# Designing a minibinder against FabZ

The target is the 3-hydroxyacyl-ACP dehydratase FabZ from Flavobacteriales.

Target sequence: MQAILESHQIIQILNYRFPFLLIDKITDYKKGTELKAIKAVSMGEPYFAGHFPDFPIMPGVIITEALSQAASLMVALDDLGWEVGMPIPLVERSVIGVLGNTQINFLKSVLPGNLLELAVNVDWRKGAACSISVKASVEGSICAKGKITVMTVDKNKLFL

Starting binder sequence: NDEEEEEDKELLELLKGVAENVLSDPRFSDKQAKGILRQLLEAIEEVEDDISPEQKEDFEELKERIEEVLEQ

The predicted pose of the binder on its target:
């Protein structure tokens, strides 16, 4: 898949690093509507040491975190006014996203060697509140899906 | 209609979740948490005239609970 943003660009948007940063690249983005991303699942990732020693399976909580990071990237790019082909703005974001609810159903195990395809789509937006449908797939089979809700708040108004 | 009513229910649960997450997160000082709660009140006020009649009482209850926390 052709990347529209690579790992070195993503780290300019999210303030996460390995091993917490889970998004390898962004493959599709439609402002205010959707984002698609990729996570290459490697046996070298720290959580496989304990989950499970005799049968490595990507933990559901890590799949959920990857979906949340994809949703955060969509919201961040929207907030920055970014469009495909633009450089990442150097301006500090004026808002932060606060998680509302997360509801994810896990349908199929994700294993080392899988390419995890992440898709996030806005269902509705009402002011600063946003409901996002999320889906994780491997080779066209849905492994997890659900909803994440988020509200953006103004960082400059936190002390007023 | 059922779609608008379902979205209003989802918005209510979103706002409750944000309030809970902000109040239970030790990374936010009391002042920062209250700042976020004030923005929740603003968000409710922006949409309250458009909320379906079935949900208005629940939104008012949430608004009152937030106002009580802000007074502490």
């Amino acid at each position: 898949m052709q990347a529209i943003l690579e790992s070195h660009q993503i780290i300019q948007i999210l303030n996460y690093r390995f091993p917490f940063l889970l998004i390898d690249k962004i493959t599709d983005y439609k402002k205010g509507t959707e984002l698609k991303a990729i996570k290459a699942v490697s046996m070298g990732e720290p959580y496989f040491a304990g989950h499970f020693p005799d049968f490595p399976i990507m933990p559901g909580v890590i799949i959920t975190e990857a979906l949340s990071q994809a949703a955060s990237l969509m919201v961040a790019l929207d907030d920055l006014g970014w469009e495909v082909g633009m450089p990442i703005p150097l301006v500090e974001r004026s808002v932060i996203g606060v998680l509302g609810n997360t509801q994810i159903n896990f349908l199929k195990s994700v294993l080392p060697g899988n390419l995890l395809e992440l898709a996030v789509n806005v269902d509705w937006r009402k002011g600063a509140a946003c409901s996002i449908s999320v889906k994780a797939s491997v080779e066209g089979s849905i492994c997890a899906k659900g909803k994440i809700t988020v509200m953006t708040v103004d960082k400059n108004k936190l002390f007023l | 209609n059922d779609e608008e009513e379902e979205e209003d229910k989802e918005l209510l649960e979103l706002l409750k979740g944000v309030a809970e997450n902000v109040l239970s997160d030790p990374r936010f000082s009391d002042k920062q948490a209250k700042g976020i709660l004030r923005q929740l009140l603003e968000a409710i006020e922006e949409v309250e005239d458009d909320i379906s009649p079935e949900q208005k009482e629940d939104f008012e209850e949430l608004k009152e609970r937030i106002e009580e926390v802000l007074e502490q």

All structures and binding effects here are computed, not measured, and may be mistaken.

## 1. V18Y

Relative to the starting design, our first template, V18Y makes the predicted interaction far weaker. In binder helix 1, V18 rests against the target's V98. With tyrosine, no reliable binding pose emerges, which suggests that the large ring does not fit.

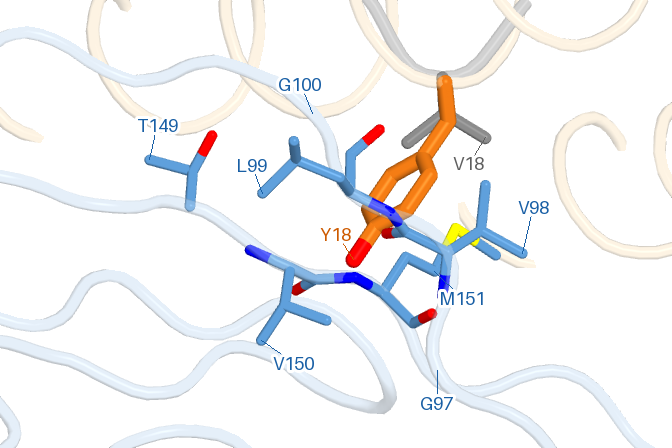
V18Y laid onto the earlier pose near target V98 and M151, with the old side chain gray, the new one orange and target residues blue. Dashes in these pictures mark polar contacts in a single prediction; the text goes by what most predictions agree on, which may be fewer bonds.

## 2. E7I and I51V

One would expect the candidate with E7I and I51V to bind more tightly than the template. In helix 1, E7 lies against target W124 and forms a salt bridge with target K126. Isoleucine packs against both, plausibly suiting the aromatic ring and the lysine's hydrocarbon stem. Binder loop position 51 has no stable target contact before or after, though its contribution cannot be separated out. This candidate becomes the template.

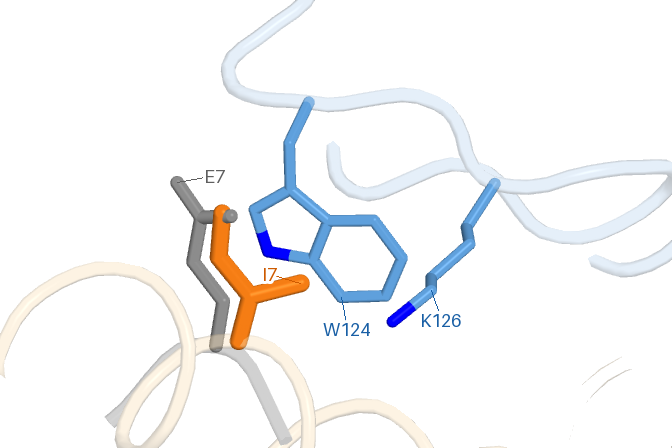
E7I beside target W124 and K126.

## 3. Q32L

Q32L, in helix 2, is predicted to leave the binder holding the target far less tightly. Leucine keeps glutamine's contact with target F159 and adds target L158. Elsewhere, however, binder N21 loses its hydrogen bonds to the target backbone at L99 and G100, and binder I36 leaves target V153. The local gain may come at the price of shifting the binder. We keep Q32.

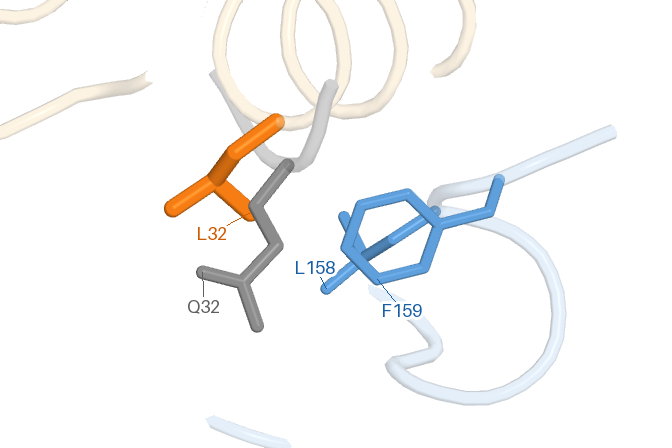
Q32L beside target L158 and F159.

## 4. N21H and A43M

Predicted affinity after N21H and A43M stands far below the template's. In helix 2, A43 only grazes target M151, whereas methionine packs against it and against target A128 and A129. In helix 1, histidine loses N21's hydrogen bonds to target L99 and G100. That loss seems the likelier cause, since such bonds need precise geometry, but neither change is tested alone. Both are dropped.

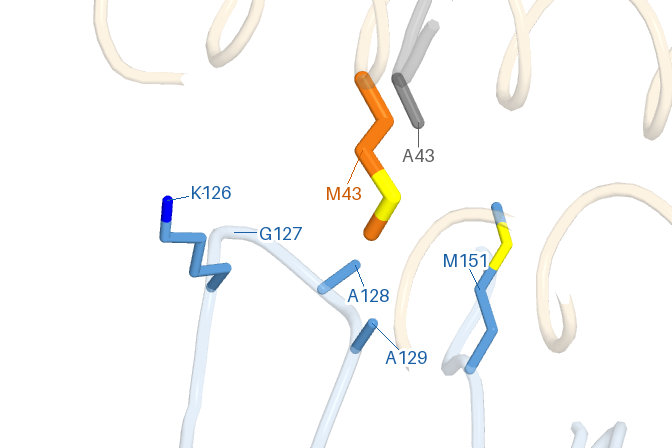
A43M near target A128, A129 and M151.

## 5. E6R

E6R is likely a wash for predicted binding. E6, in helix 1, has no lasting target contact. Arginine forms a salt bridge with target D123 but also approaches the positive target K147, while binder E3 and E10 sit near the negative D123. Attraction and repulsion may cancel, and the template stays.

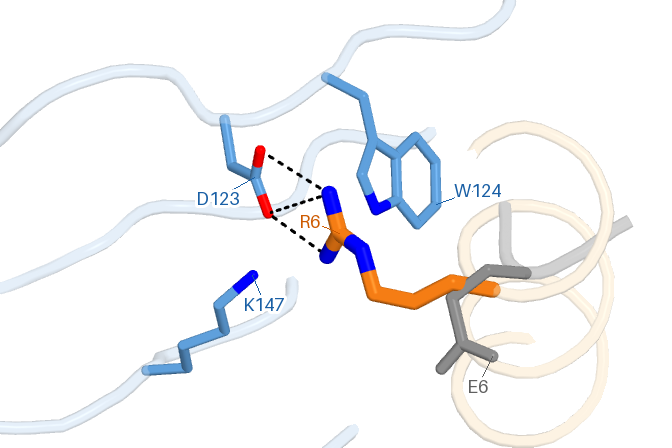
E6R near target D123, W124 and K147.

## 6. A43Y

Relative to the template, A43Y makes the modelled interaction stronger. Where alanine scarcely reaches target M151, tyrosine packs against target A129 and M151 and hydrogen-bonds to the target backbone at K126. The ring appears to fill spare room while bringing its hydroxyl to a polar partner. Y43 is carried forward.

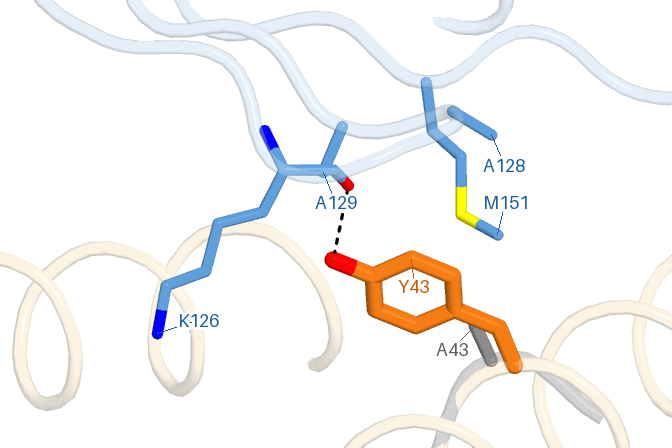
A43Y among target K126, A128, A129 and M151.

## 7. D8L

One would expect the D8L candidate to bind about as tightly as the template. This helix 1 position gives up its salt bridge with target K126, which leucine only brushes. Binder D50 now pairs with that lysine and binder V47 packs against it, perhaps compensating. We retain D8.

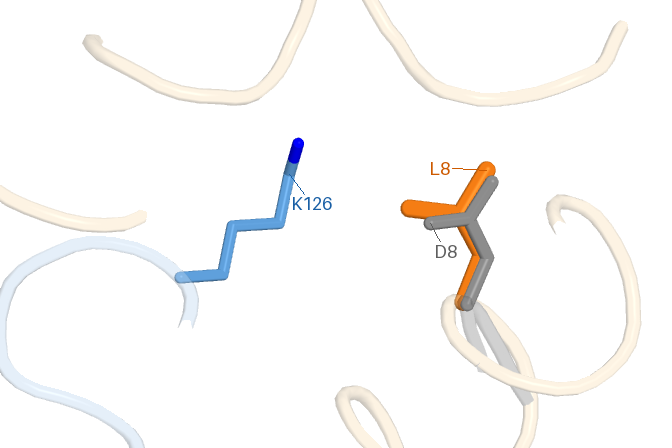
D8L beside target K126.

## 8. I7M and N21Y

Together, I7M and N21Y are predicted to loosen binding greatly. Methionine keeps I7's contact with target W124 but loses target K126. Tyrosine exchanges N21's hydrogen bonds to the target backbone for a glancing touch on target V98. As in candidate 4, a ring at position 21 accompanies a large loss, pointing to asparagine's small amide without isolating its role. Neither change is kept.

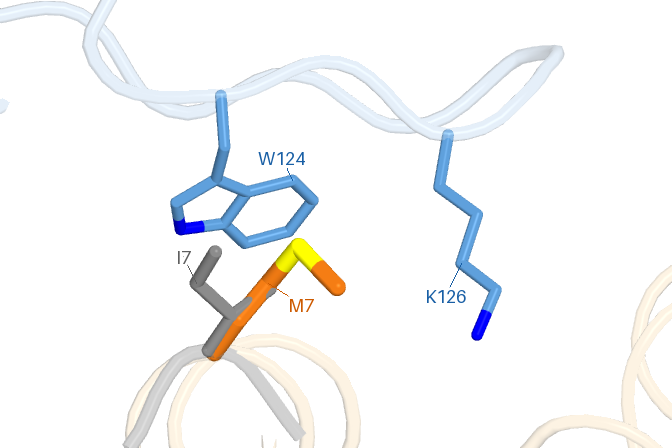
I7M beside target W124 and K126.

## 9. L14V

Computed affinity after L14V stands below the template's. L14, in helix 1, packs against target A129 and T149 and makes a backbone hydrogen bond with target N101. Valine keeps T149 and gains target W124, but loses A129 and the hydrogen bond. A shorter side chain that branches near the backbone may seat the helix less well. L14 stays.

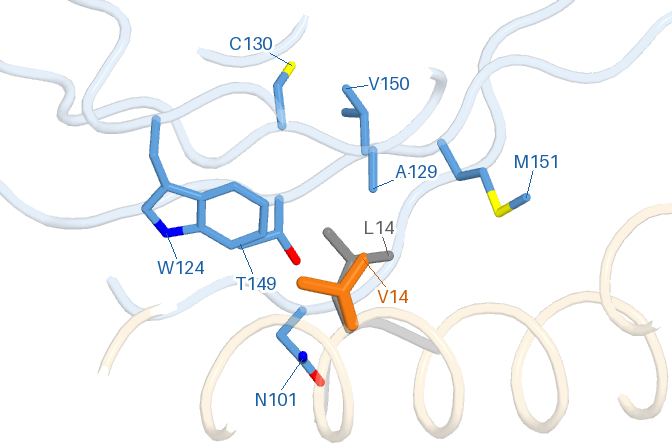
L14V among target N101, W124, A129 and T149.

## 10. L15K

L15K is likely a large setback for predicted binding. In helix 1, L15 lies against target M151, while lysine finds no stable target partner. A charged group is presumably unwelcome beside this nonpolar surface, so the template keeps leucine.

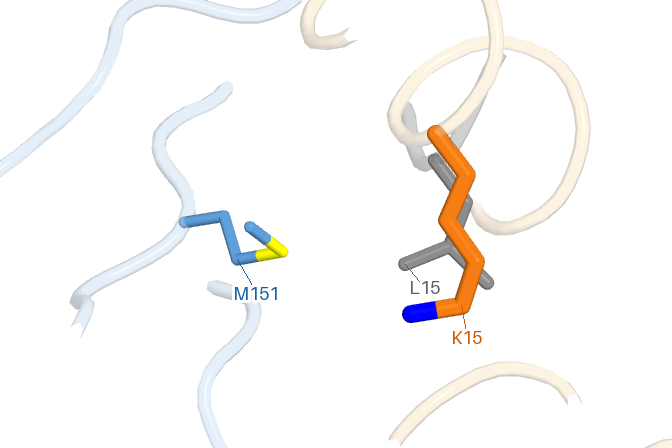
L15K beside target M151.

## 11. L14I, L15H and L40M

Relative to the template, L14I, L15H and L40M make the predicted interaction far weaker. Isoleucine preserves L14's packing but, like valine, loses the hydrogen bond with target N101. Histidine still meets target M151, whereas position 40, in helix 2, goes from packing against it to merely grazing it. Binder Y43 also shifts its hydrogen bond from target K126 to T152. These leucines may fit as a group, though we cannot apportion the loss. All are retained.

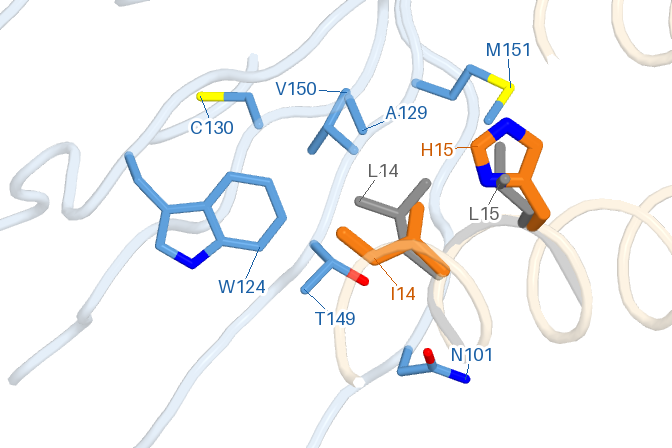
L14I and L15H near target N101, A129, T149 and M151.

## 12. E13Q, D49P and E71A

One would expect the candidate with E13Q, D49P and E71A to bind about as tightly as the template. Position 13, in helix 1, only skims target N101 with either side chain. Positions 49 and 71, in helices 2 and 3, make no lasting target contact before or after. Their marginal involvement probably explains the result, and the template is unchanged.

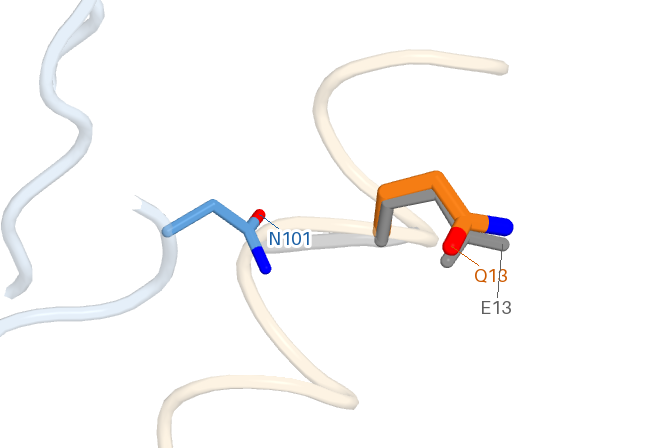
E13Q beside target N101.

## 13. E6R, Q32M and G35A

E6R, Q32M and G35A are predicted to leave the binder holding the target more tightly. Arginine again pairs with target D123 near target K147. Methionine gives up Q32's packing with target F159 and only brushes target L158. In helix 2, alanine turns G35's faint touch on L158 into packing, and alanine generally stabilizes helices better than glycine. Since E6R alone is neutral on an earlier template, G35A is a plausible contributor, though unproven. All three changes enter the template.

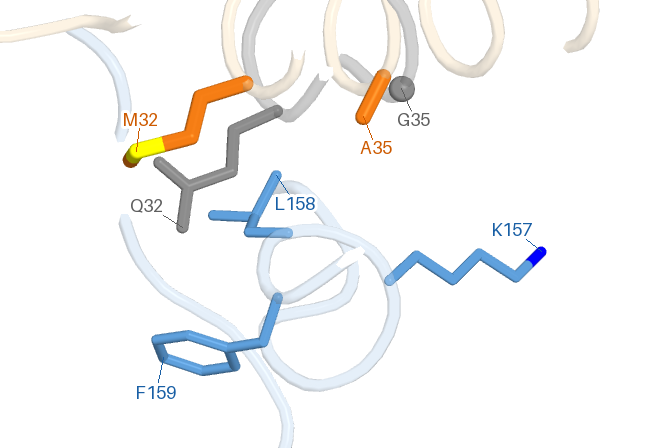
Q32M and G35A near target K157, L158 and F159.

## 14. G17E and I36N

Predicted affinity after G17E and I36N falls far below the template's. I36, in helix 2, packs against target V153 and L158, while polar asparagine hardly reaches L158. In helix 1, G17 skims target L99, G100 and N101, and glutamate skims only N101. Binder V18 also loses target V98, and binder L14 loses target N101 and A129. Lost hydrophobic packing, added bulk at position 17, or both could be responsible. Neither change is kept.

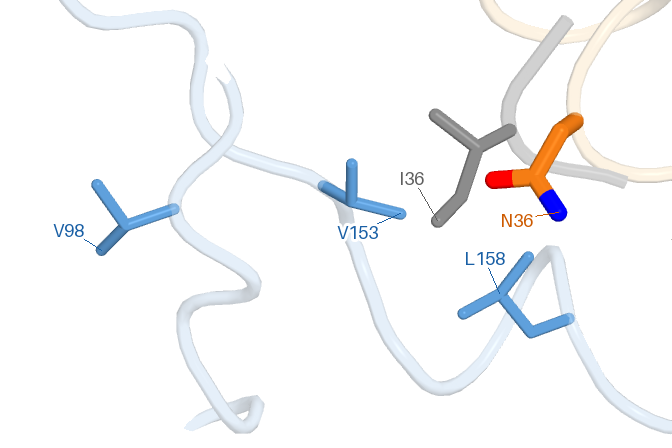
I36N near target V98, V153 and L158.

## 15. N1S

N1S is expected to make no real difference to binding. Neither asparagine nor serine steadily contacts the target from this terminal loop, so there seems little to gain or lose. The template stands.

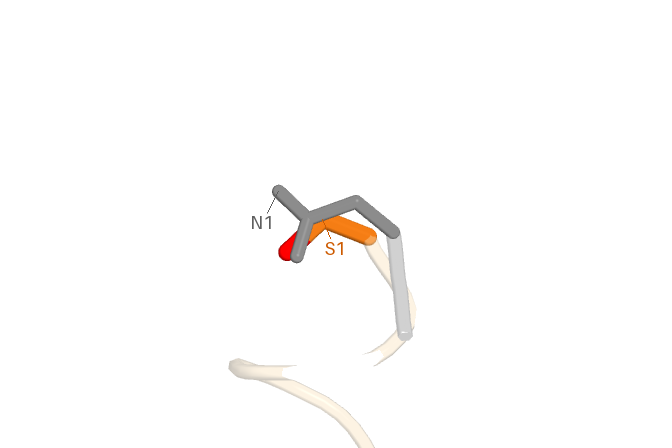
N1S, with no target residue close enough to be drawn.

## 16. R6M, V18N and Q39S

Relative to the template, R6M, V18N and Q39S make the computed interaction far weaker. Methionine loses the salt bridge with target D123, and position 18 moves from target V98 to L99. In helix 2, Q39 lies along target V153, D154 and K157 and hydrogen-bonds to the D154 backbone, whereas serine retains only V153. Added polarity at 18 and shorter reach at 39 may both matter. We discard the candidate.

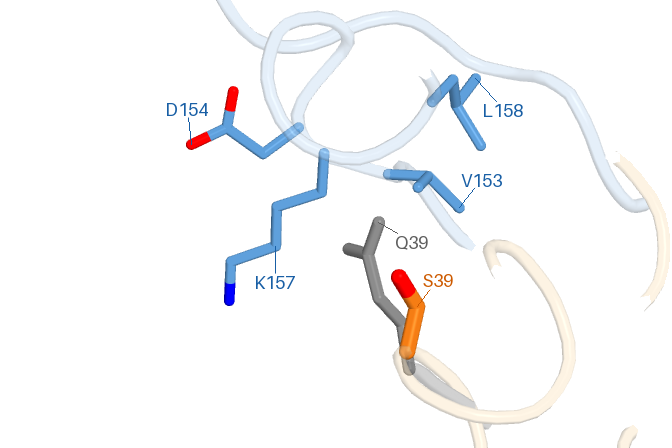
Q39S near target V153, D154 and K157.

## 17. R6K, L14P and Y43D

One would expect the candidate with R6K, L14P and Y43D to bind far more weakly than the template. The original residues engage the target around D123, T149 and M151, respectively, but the candidate has no dependable pose for comparing contacts. Lysine preserves the charge, while proline could distort helix 1 and aspartate would put a charge where tyrosine packs. None of these changes is kept.

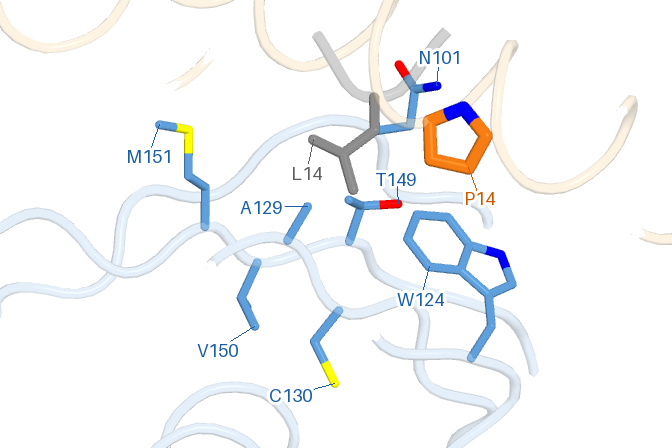
L14P near target N101, A129 and T149.

## The final design and what FabZ wants

Candidate 13 is the best design overall. It carries E6R, E7I, Q32M, G35A, A43Y and I51V, has a confidently modelled interface, and is predicted to bind far better than the start.

Final binder sequence: NDEEERIDKELLELLKGVAENVLSDPRFSDKMAKAILRQLLEYIEEVEDDVSPEQKEDFEELKERIEEVLEQ

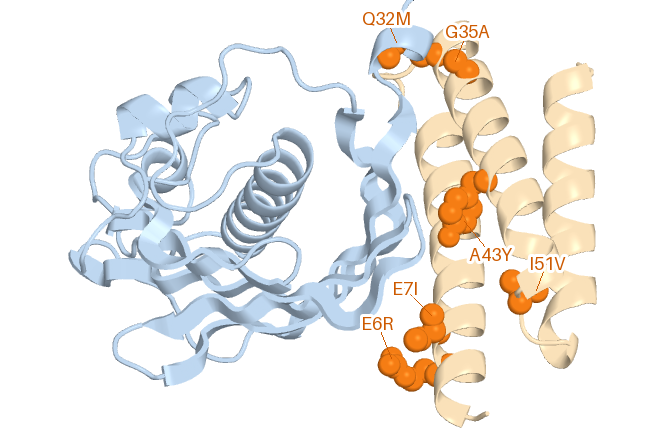
The final complex, with the target pale blue, the binder pale orange and side chains that differ from the start as orange spheres.

Along binder helix 1, the predictions favor closely fitting nonpolar side chains: I7 and L11 against target W124, L14 against target A129 and T149, and compact V18 against target V98, with leucine retained at 15. They also favor keeping N21, whose amide hydrogen-bonds to the target backbone at L99 and G100.

Along helix 2, they favor A35 against target L158, I36 against target V153 and L158, and L40 against target M151. Binder Q39 and Y43 combine packing with hydrogen bonds to the target backbone, at D154 and K126 respectively. Salt bridges from binder positions 6 and 8 seem to matter little on their own.

The predictions argue against valine at binder position 14, lysine at 15, tyrosine at 18 and leucine at 32. Less directly, because these changes come in combinations, they discourage proline at 14, rings at 21, polar residues at 18 and 36, and short polar side chains at 39 and 43. Overall, they favor added packing that leaves the hydrogen bonds to the target backbone intact.